Engineer: Which surface does this 68-residue minibinder cover? Its target is a Wzt C-terminal domain-containing protein from unclassified Candidatus Rokubacteria, possibly a single domain of it.

Target: MLKAMLVCDLVIREEGTRKVSLIGVTHRISASRFPTTTRTLGVYAALTDALGAYRMRLDLTRLEDPTVTEQVGDLTVVFHDRNSLGEVTFDLSDLVLERPGTYQFRLRSDERVVGIVSLDVVQSLQAGGGP

Starting binder: MKIRVSQYFFPGGRIIMEIIIQNDNGEHIFDVELEKDDDGKYDIEISSEDDDEEAEKEAIKYVKEIIK

The two are predicted to dock like this:
């Protein structure tokens, strides 16, 4: 069962405290030109209330053309009891976005979508280009 | 006994994992690094400040289930 799923600019893992910091939690990013490459981007998910091993994959789809889907990560999570917490973080630095649009990150276990988080990617106007 | 796992997937497929096991003796933390080599086998590094025998066995068991 999904407890949380977030998109952010940067994920930081604190060595001394073992805590995860999500920097710049958002649902929107902008770029002046496309294709654009994310310098930092992260997807965080927290899972509980499950038993067994789950092979997870993270897919990225632009809703304007959902026939094009990219796998951007995969890992396996194992739950030995329903009270266990599984945290997964995907570091998506250097992800190339071809077009502006409404993107969805979809976390899947086999054929079942376990979680979705949207990211609006917009084209910004260049400030120095105007009159 | 409670088990909490945080996994961090990086570009190129490297995974860093923190396994936190809470048992009657307290909280035990294991740091794991996983990376597939060219043969499809995992290079595994496990480290801990703790030597609780029960917790270590559970952490190793967890890793074995993942790389299977």
């Amino acid at each position: 069962m999904l407890k949380a799923m977030l998109v952010c600019d940067l994920v930081i893992r604190e060595e001394g405290t073992r805590k995860v910091s999500l920097i710049g939690v958002t649902h929107r990013i902008s770029a002046s030109r496309f294709p654009t490459t994310t310098r930092t981007l992260g997807v965080y998910a927290a899972l509980t209330d499950a038993l067994g091993a789950y092979r997870m994959r993270l897919d990225l789809t632009r809703l304007e053309d959902p026939t094009v889907t990219e796998q951007v990560g995969d890992l396996t999570v194992v739950f030995h009891d329903r009270n266990s917490l599984g945290e997964v973080t995907f570091d998506l630095s250097d992800l190339v976005l071809e077009r502006p649009g409404t993107y969805q990150f979809r976390l899947r276990s086999d054929e079942r979508v376990v979680g979705i988080v949207s990211l609006d990617v917009v084209q910004s106007l260049q400030a120095g280009g105007g009159p | 006994m409670k088990i909490r796992v945080s996994q961090y997937f990086f570009p190129g497929g490297r995974i860093i994992m923190e396994i936190i096991i809470q048992n009657d003796n307290g909280e035990h933390i294991f740091d794991v690094e996983l990376e597939k080599d060219d043969d499809g086998k995992y290079d595994i590094e496990i480290s801990s400040e703790d030597d609780d025998e029960e917790a270590e066995k559970e952490a190793i068991k967890y890793v074995k289930e993942i790389i299977k």

Analyst: It covers a surface made mostly of beta strands. The binder's first strand pairs backbone to backbone with target Glu87, Thr89 and Asp91, its other strands reach toward target Arg18 and Leu75, and its helix rests on target Thr76 and Val78. All structures and binding effects here are a model's presumably reasonable guesses, not measurements.

Engineer: What does glutamine in place of the binder's Met1 do?

Analyst: Predicted affinity decreases. Met1 sits in a loop with no lasting target contact, and the variant cannot be placed reliably, so contacts offer no explanation.

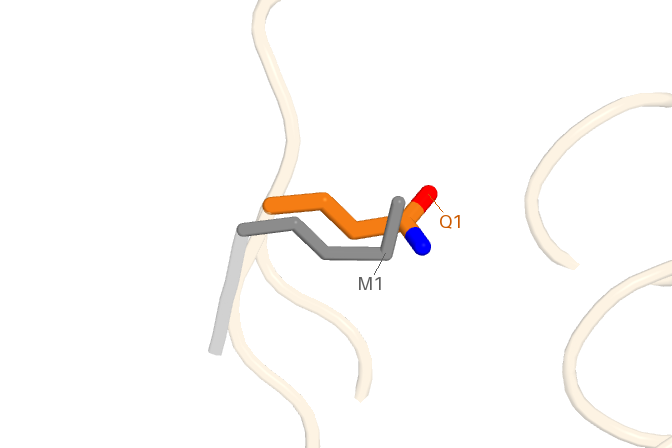
Glutamine in place of Met1, with the old side chain gray and the new one orange; target residues, blue in the close-ups, are too distant to appear here. Only one of the repeated predictions is pictured each time, with dashes for its possible hydrogen bonds; only those that persist from model to model count as bonds in the text.

Engineer: And asparagine in place of Phe9, in the first strand?

Analyst: The modelled interaction gets weaker. Phe9 lies against target Gly73, Asp74 and Phe90. The variant's position is uncertain, but a small polar amide probably covers that patch poorly.

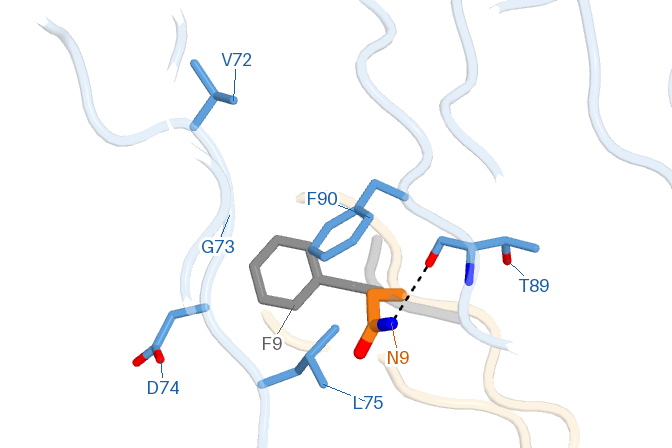
Asparagine in place of Phe9, near target Gly73, Asp74 and Phe90.

Engineer: What about arginine in place of Phe9, with methionine in place of Glu65 in the helix?

Analyst: The pair is computed to be unfavorable. Arginine brings charge to the patch by target Phe90, while methionine replaces a side chain resting on target Val78. No dependable arrangement emerges, and either could be responsible.

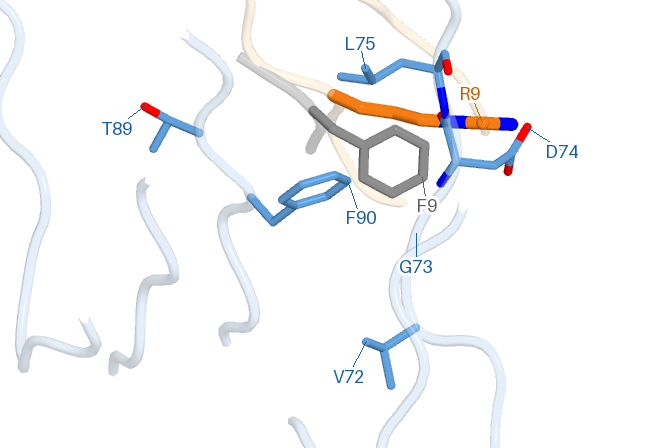
Arginine in place of Phe9, overlaid on the earlier pose near target Asp74 and Phe90.

Engineer: Alanine in place of Ile3 and phenylalanine in place of Arg4?

Analyst: Predicted affinity decreases. In the first strand, Ile3 leans on target His80 and Arg4 grazes target Leu85. Shortening the former may cost packing, but the variant's contacts are unresolved.

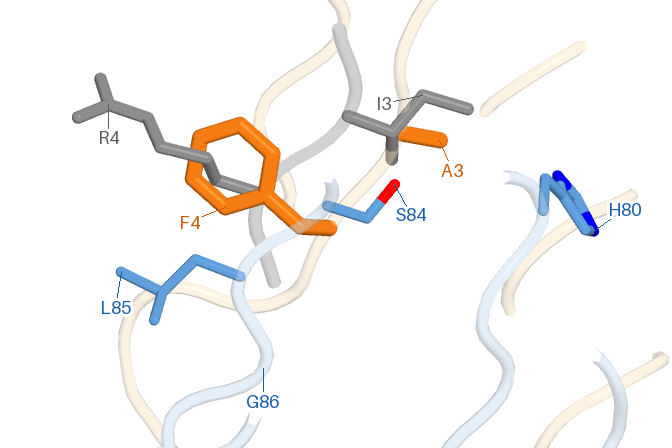
Alanine in place of Ile3 and phenylalanine in place of Arg4, overlaid on the earlier pose near target His80 and Leu85.

Engineer: How about lysine in place of Ile3, tryptophan in place of Phe9, and asparagine in place of both Asp31 and Glu65?

Analyst: The modelled interaction weakens. The original residues meet target His80, Phe90, Arg18 and Val78, respectively. Neutralizing Asp31, in the third strand, removes the charge behind its salt bridge, though without a trustworthy placement no single cause stands out.

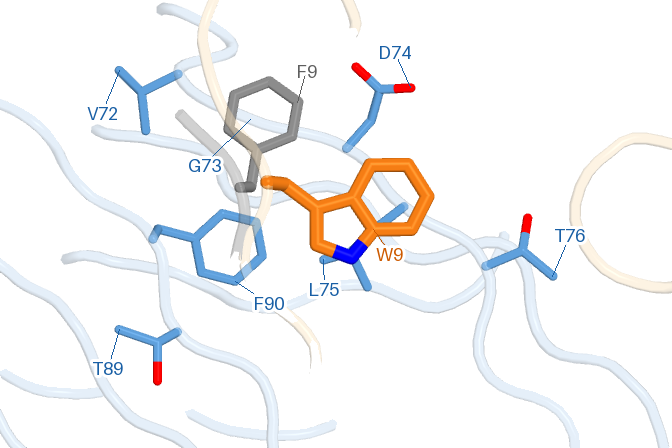
Tryptophan in place of Phe9, overlaid on the earlier pose near target Gly73, Leu75 and Phe90.

Engineer: Phenylalanine in place of both Arg4 and Tyr62?

Analyst: This step is computed to be unfavorable. Tyr62, in the helix, hydrogen-bonds to the backbone of target Val78, and phenylalanine lacks its hydroxyl. That may matter, but the geometry is uncertain, and the change beside target Leu85 could also contribute.

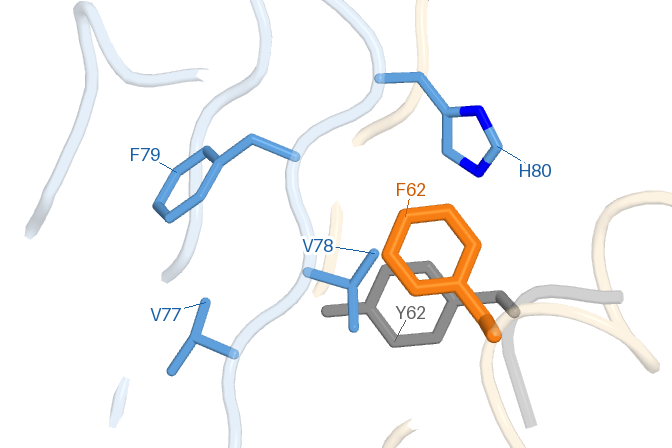
Phenylalanine in place of Tyr62, near target Val78 and His80.

Engineer: Lysine in place of both Val5 and Gln7?

Analyst: Predicted affinity falls. Both residues pair with target Glu87 through their backbones, and Gln7 also hydrogen-bonds to the backbone of target Thr76. The variant has no clear placement; perhaps two charges are hard to accommodate along this seam.

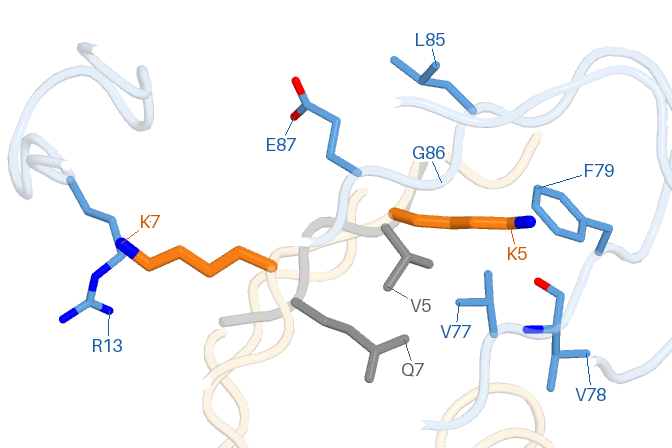
Lysine in place of Val5 and Gln7, overlaid on the earlier pose near target Val77, Leu85 and Glu87.

Engineer: Lysine in place of Ser6 and Phe10, glutamate in place of Ile29, and serine in place of Glu49?

Analyst: The modelled interaction gets weaker. Ser6 hydrogen-bonds to target Glu87, Phe10 meets target Asp91, and Ile29 lies against target Arg18; Glu49, in a loop, has no persistent partner. The new charges look complementary, yet yield no credible complex.

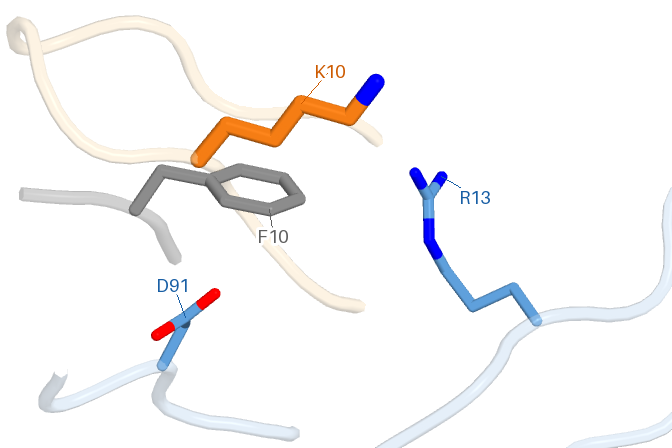
Lysine in place of Phe10, overlaid on the earlier pose near target Arg13 and Asp91.

Engineer: Methionine in place of Ile16, in the second strand?

Analyst: Predicted affinity is essentially unchanged. Either hydrophobic side chain only brushes target Arg13. The starting binder remains the best design so far.

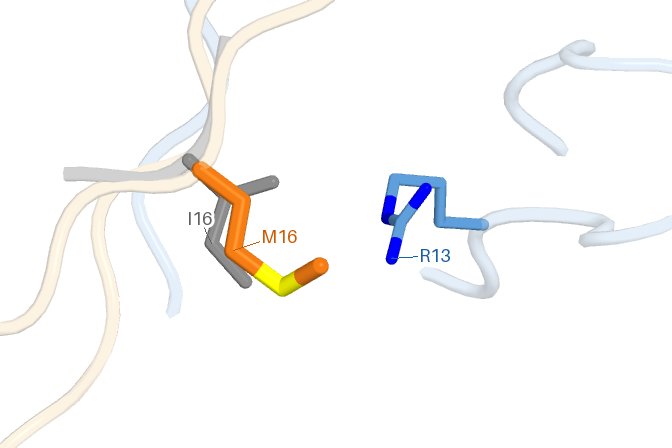
Methionine in place of Ile16, beside target Arg13.

Engineer: Phenylalanine in place of both Tyr8 and Ile20?

Analyst: Predicted affinity increases, making this the best design so far. Phe8 keeps tyrosine's contacts with target Arg13, Val20 and Thr89, so the hydroxyl seems dispensable. In the second strand, Phe20 reaches target Arg18, whereas isoleucine had no stable contact. Aromatic rings can lie favorably against arginine, but either substitution could account for the gain.

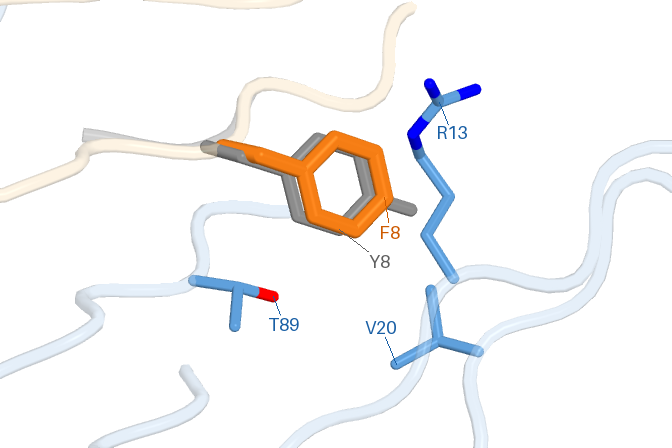
Phenylalanine in place of Tyr8, near target Arg13, Val20 and Thr89.

Engineer: On that design, leucine in place of Phe9?

Analyst: The modelled interaction stays about the same, so Phe9 is retained. Here the ring touches target Leu75, Val88 and Phe90; leucine touches Gly73 and Phe90 and preserves the backbone pairing. Binder Phe8 also picks up target Val11 and Asp91. A sizeable nonaromatic hydrophobe apparently suffices.

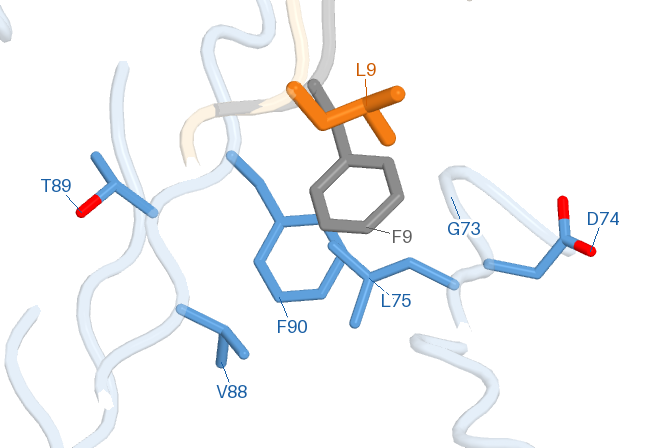
Leucine in place of Phe9, near target Gly73, Leu75, Val88 and Phe90.

Engineer: Aspartate in place of both Arg4 and Phe8?

Analyst: Predicted affinity decreases sharply, and no reliable arrangement emerges. Arg4 rests on target Leu85 in this design, while Phe8 covers target Arg13, Val20 and Thr89. Short carboxylates offer much less packing surface, though this step alone cannot separate their effects.

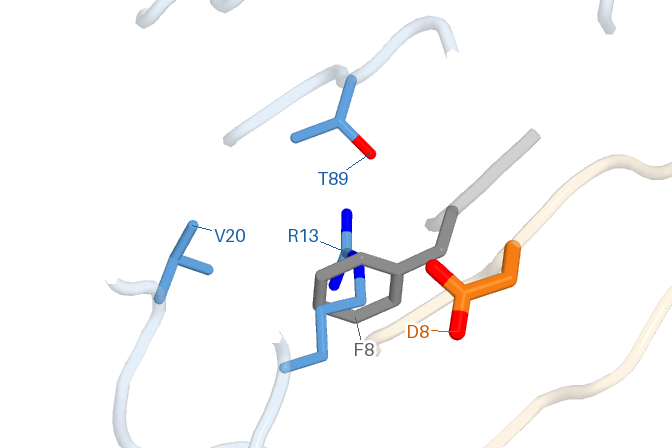
Aspartate in place of Phe8, near target Arg13, Val20 and Thr89.

Engineer: Glutamate in place of Gln7?

Analyst: That is computed to be strongly unfavorable. Glutamine can donate a hydrogen bond to the backbone of target Thr76, which charged glutamate cannot. The variant's placement is unsettled, but an unpartnered charge in this seam is a plausible cause.

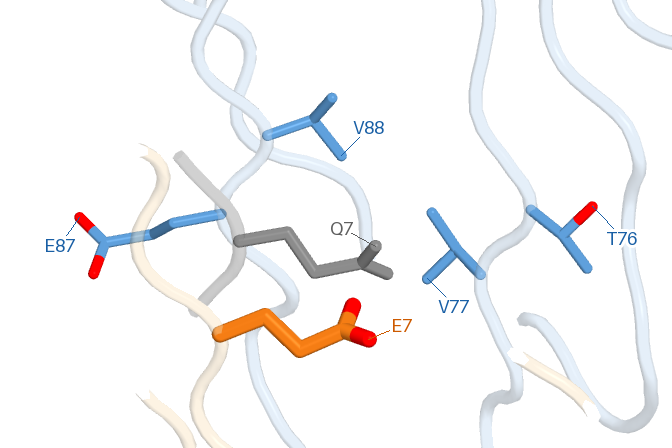
Glutamate in place of Gln7, near target Thr76, Val77 and Glu87.

Engineer: Valine in place of Asp31 and leucine in place of Glu65?

Analyst: The modelled interaction gets much weaker. Valine cannot reproduce the salt bridge from Asp31 to target Arg18, and leucine replaces a glutamate lying against target Ala53 and Val78. The new contacts are unknown, so either loss may matter.

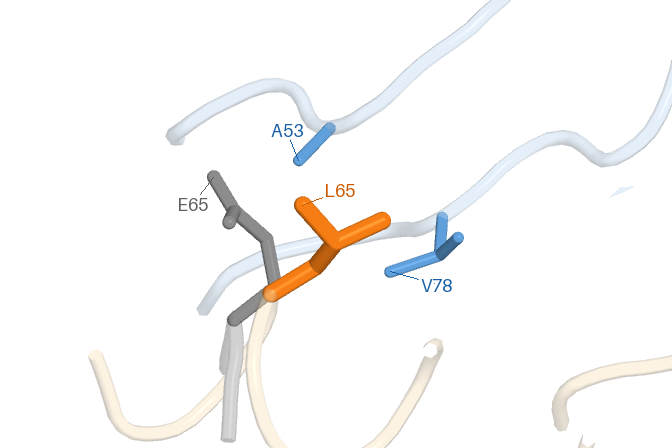
Leucine in place of Glu65, near target Ala53 and Val78.

Engineer: Aspartate in place of Arg4, alone?

Analyst: Predicted affinity increases greatly, and this becomes the best design so far. Asp4 still lies against target Leu85 and adds a hydrogen bond to its backbone. Binder Ile3 gains a backbone hydrogen bond with target Ser84, and Ser6 and Phe8 gain packing, although binder Glu18 loses a salt bridge to target Arg13. The short side chain probably helps secure this end of the strand. It also implicates aspartate at position 8 in the earlier paired loss.

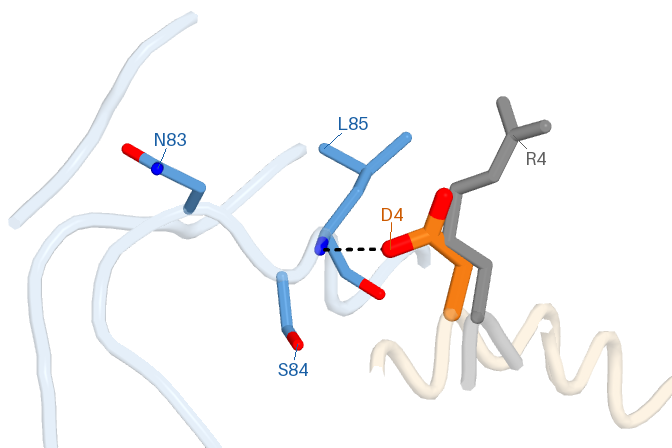
Aspartate in place of Arg4, near target Asn83, Ser84 and Leu85.

Engineer: From there, alanine in place of Phe9 and valine in place of Ile66?

Analyst: The combination is computed to be unfavorable and is dropped. Ala9 keeps the backbone pairing and touches target Phe90, but misses Leu75 and Val88. In the helix, Val66 only skims target Thr76, where isoleucine sat firmly. Reduced hydrophobic coverage is a likely reason.

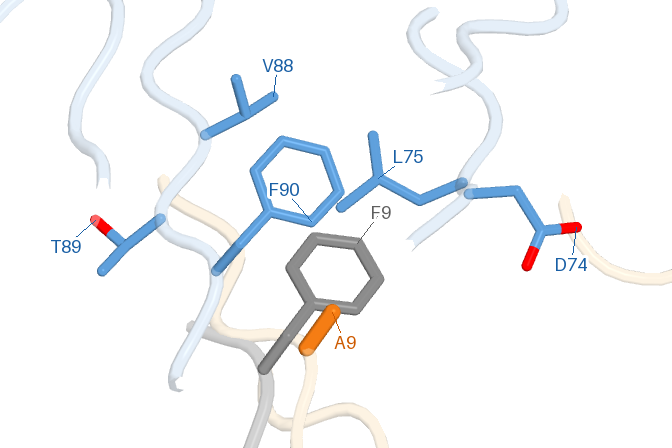
Alanine in place of Phe9, near target Leu75, Val88 and Phe90.

Engineer: Methionine in place of Gln7, aspartate in place of both Glu18 and Gln22, and valine in place of Ile66?

Analyst: The modelled interaction gets stronger, so all four carry forward. Met7 trades glutamine's hydrogen bond for packing against target Leu75, Thr76 and Val77, suggesting that the seam suits an uncharged, flexible side chain. Binder Asp18 forms a salt bridge with target Arg13, whereas Glu18 paired with target Arg18. Position 22 still has no consistent contact, and Val66 touches lightly. No substitution is isolated, but valine's presence here points toward Ala9 as the previous step's problem.

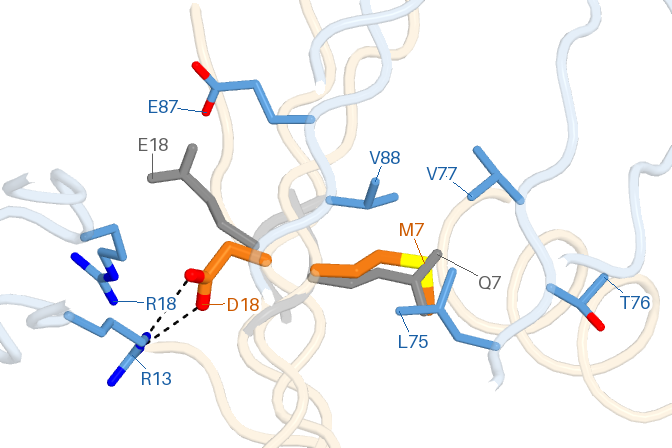
Methionine in place of Gln7 and aspartate in place of Glu18, near target Arg13, Arg18, Leu75, Thr76 and Val77.

Engineer: Which design comes out best overall?

Analyst: That last one, carrying Asp4, Met7, Phe8, Asp18, Phe20, Asp22 and Val66. Its predicted affinity is far above the starting binder's, and its interface is modelled with confidence.

Final binder: MKIDVSMFFFPGGRIIMDIFIDNDNGEHIFDVELEKDDDGKYDIEISSEDDDEEAEKEAIKYVKEVIK

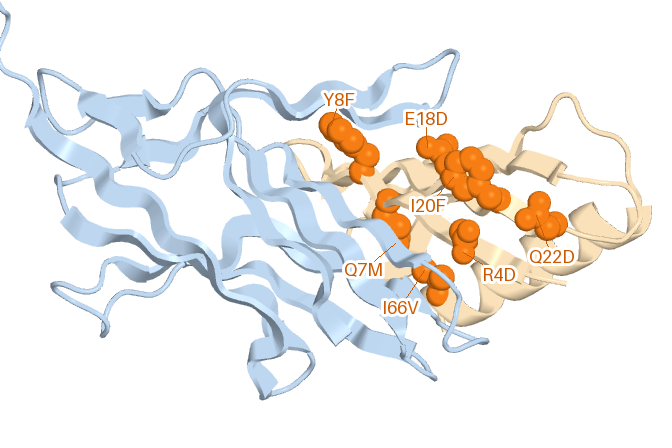
The final complex, with the target pale blue, the binder pale orange and side chains differing from the start as orange spheres.

Engineer: So what does this target want from a binder?

Analyst: The predictions favor a first strand paired along target Leu85 to Asp91, with aspartate at binder position 4 bonding to the Leu85 backbone. They favor an aromatic ring at 8 over target Arg13 and Val20, phenylalanine or leucine at 9 against target Phe90, and an uncharged residue such as methionine at 7.

With less certainty, since these changed only in combinations, they favor acids at binder positions 18 and 31 facing the target's arginines, and Tyr62 and Glu65 beside target Val78. They disfavor glutamate at 7, aspartate at 8, and small or polar side chains at 9.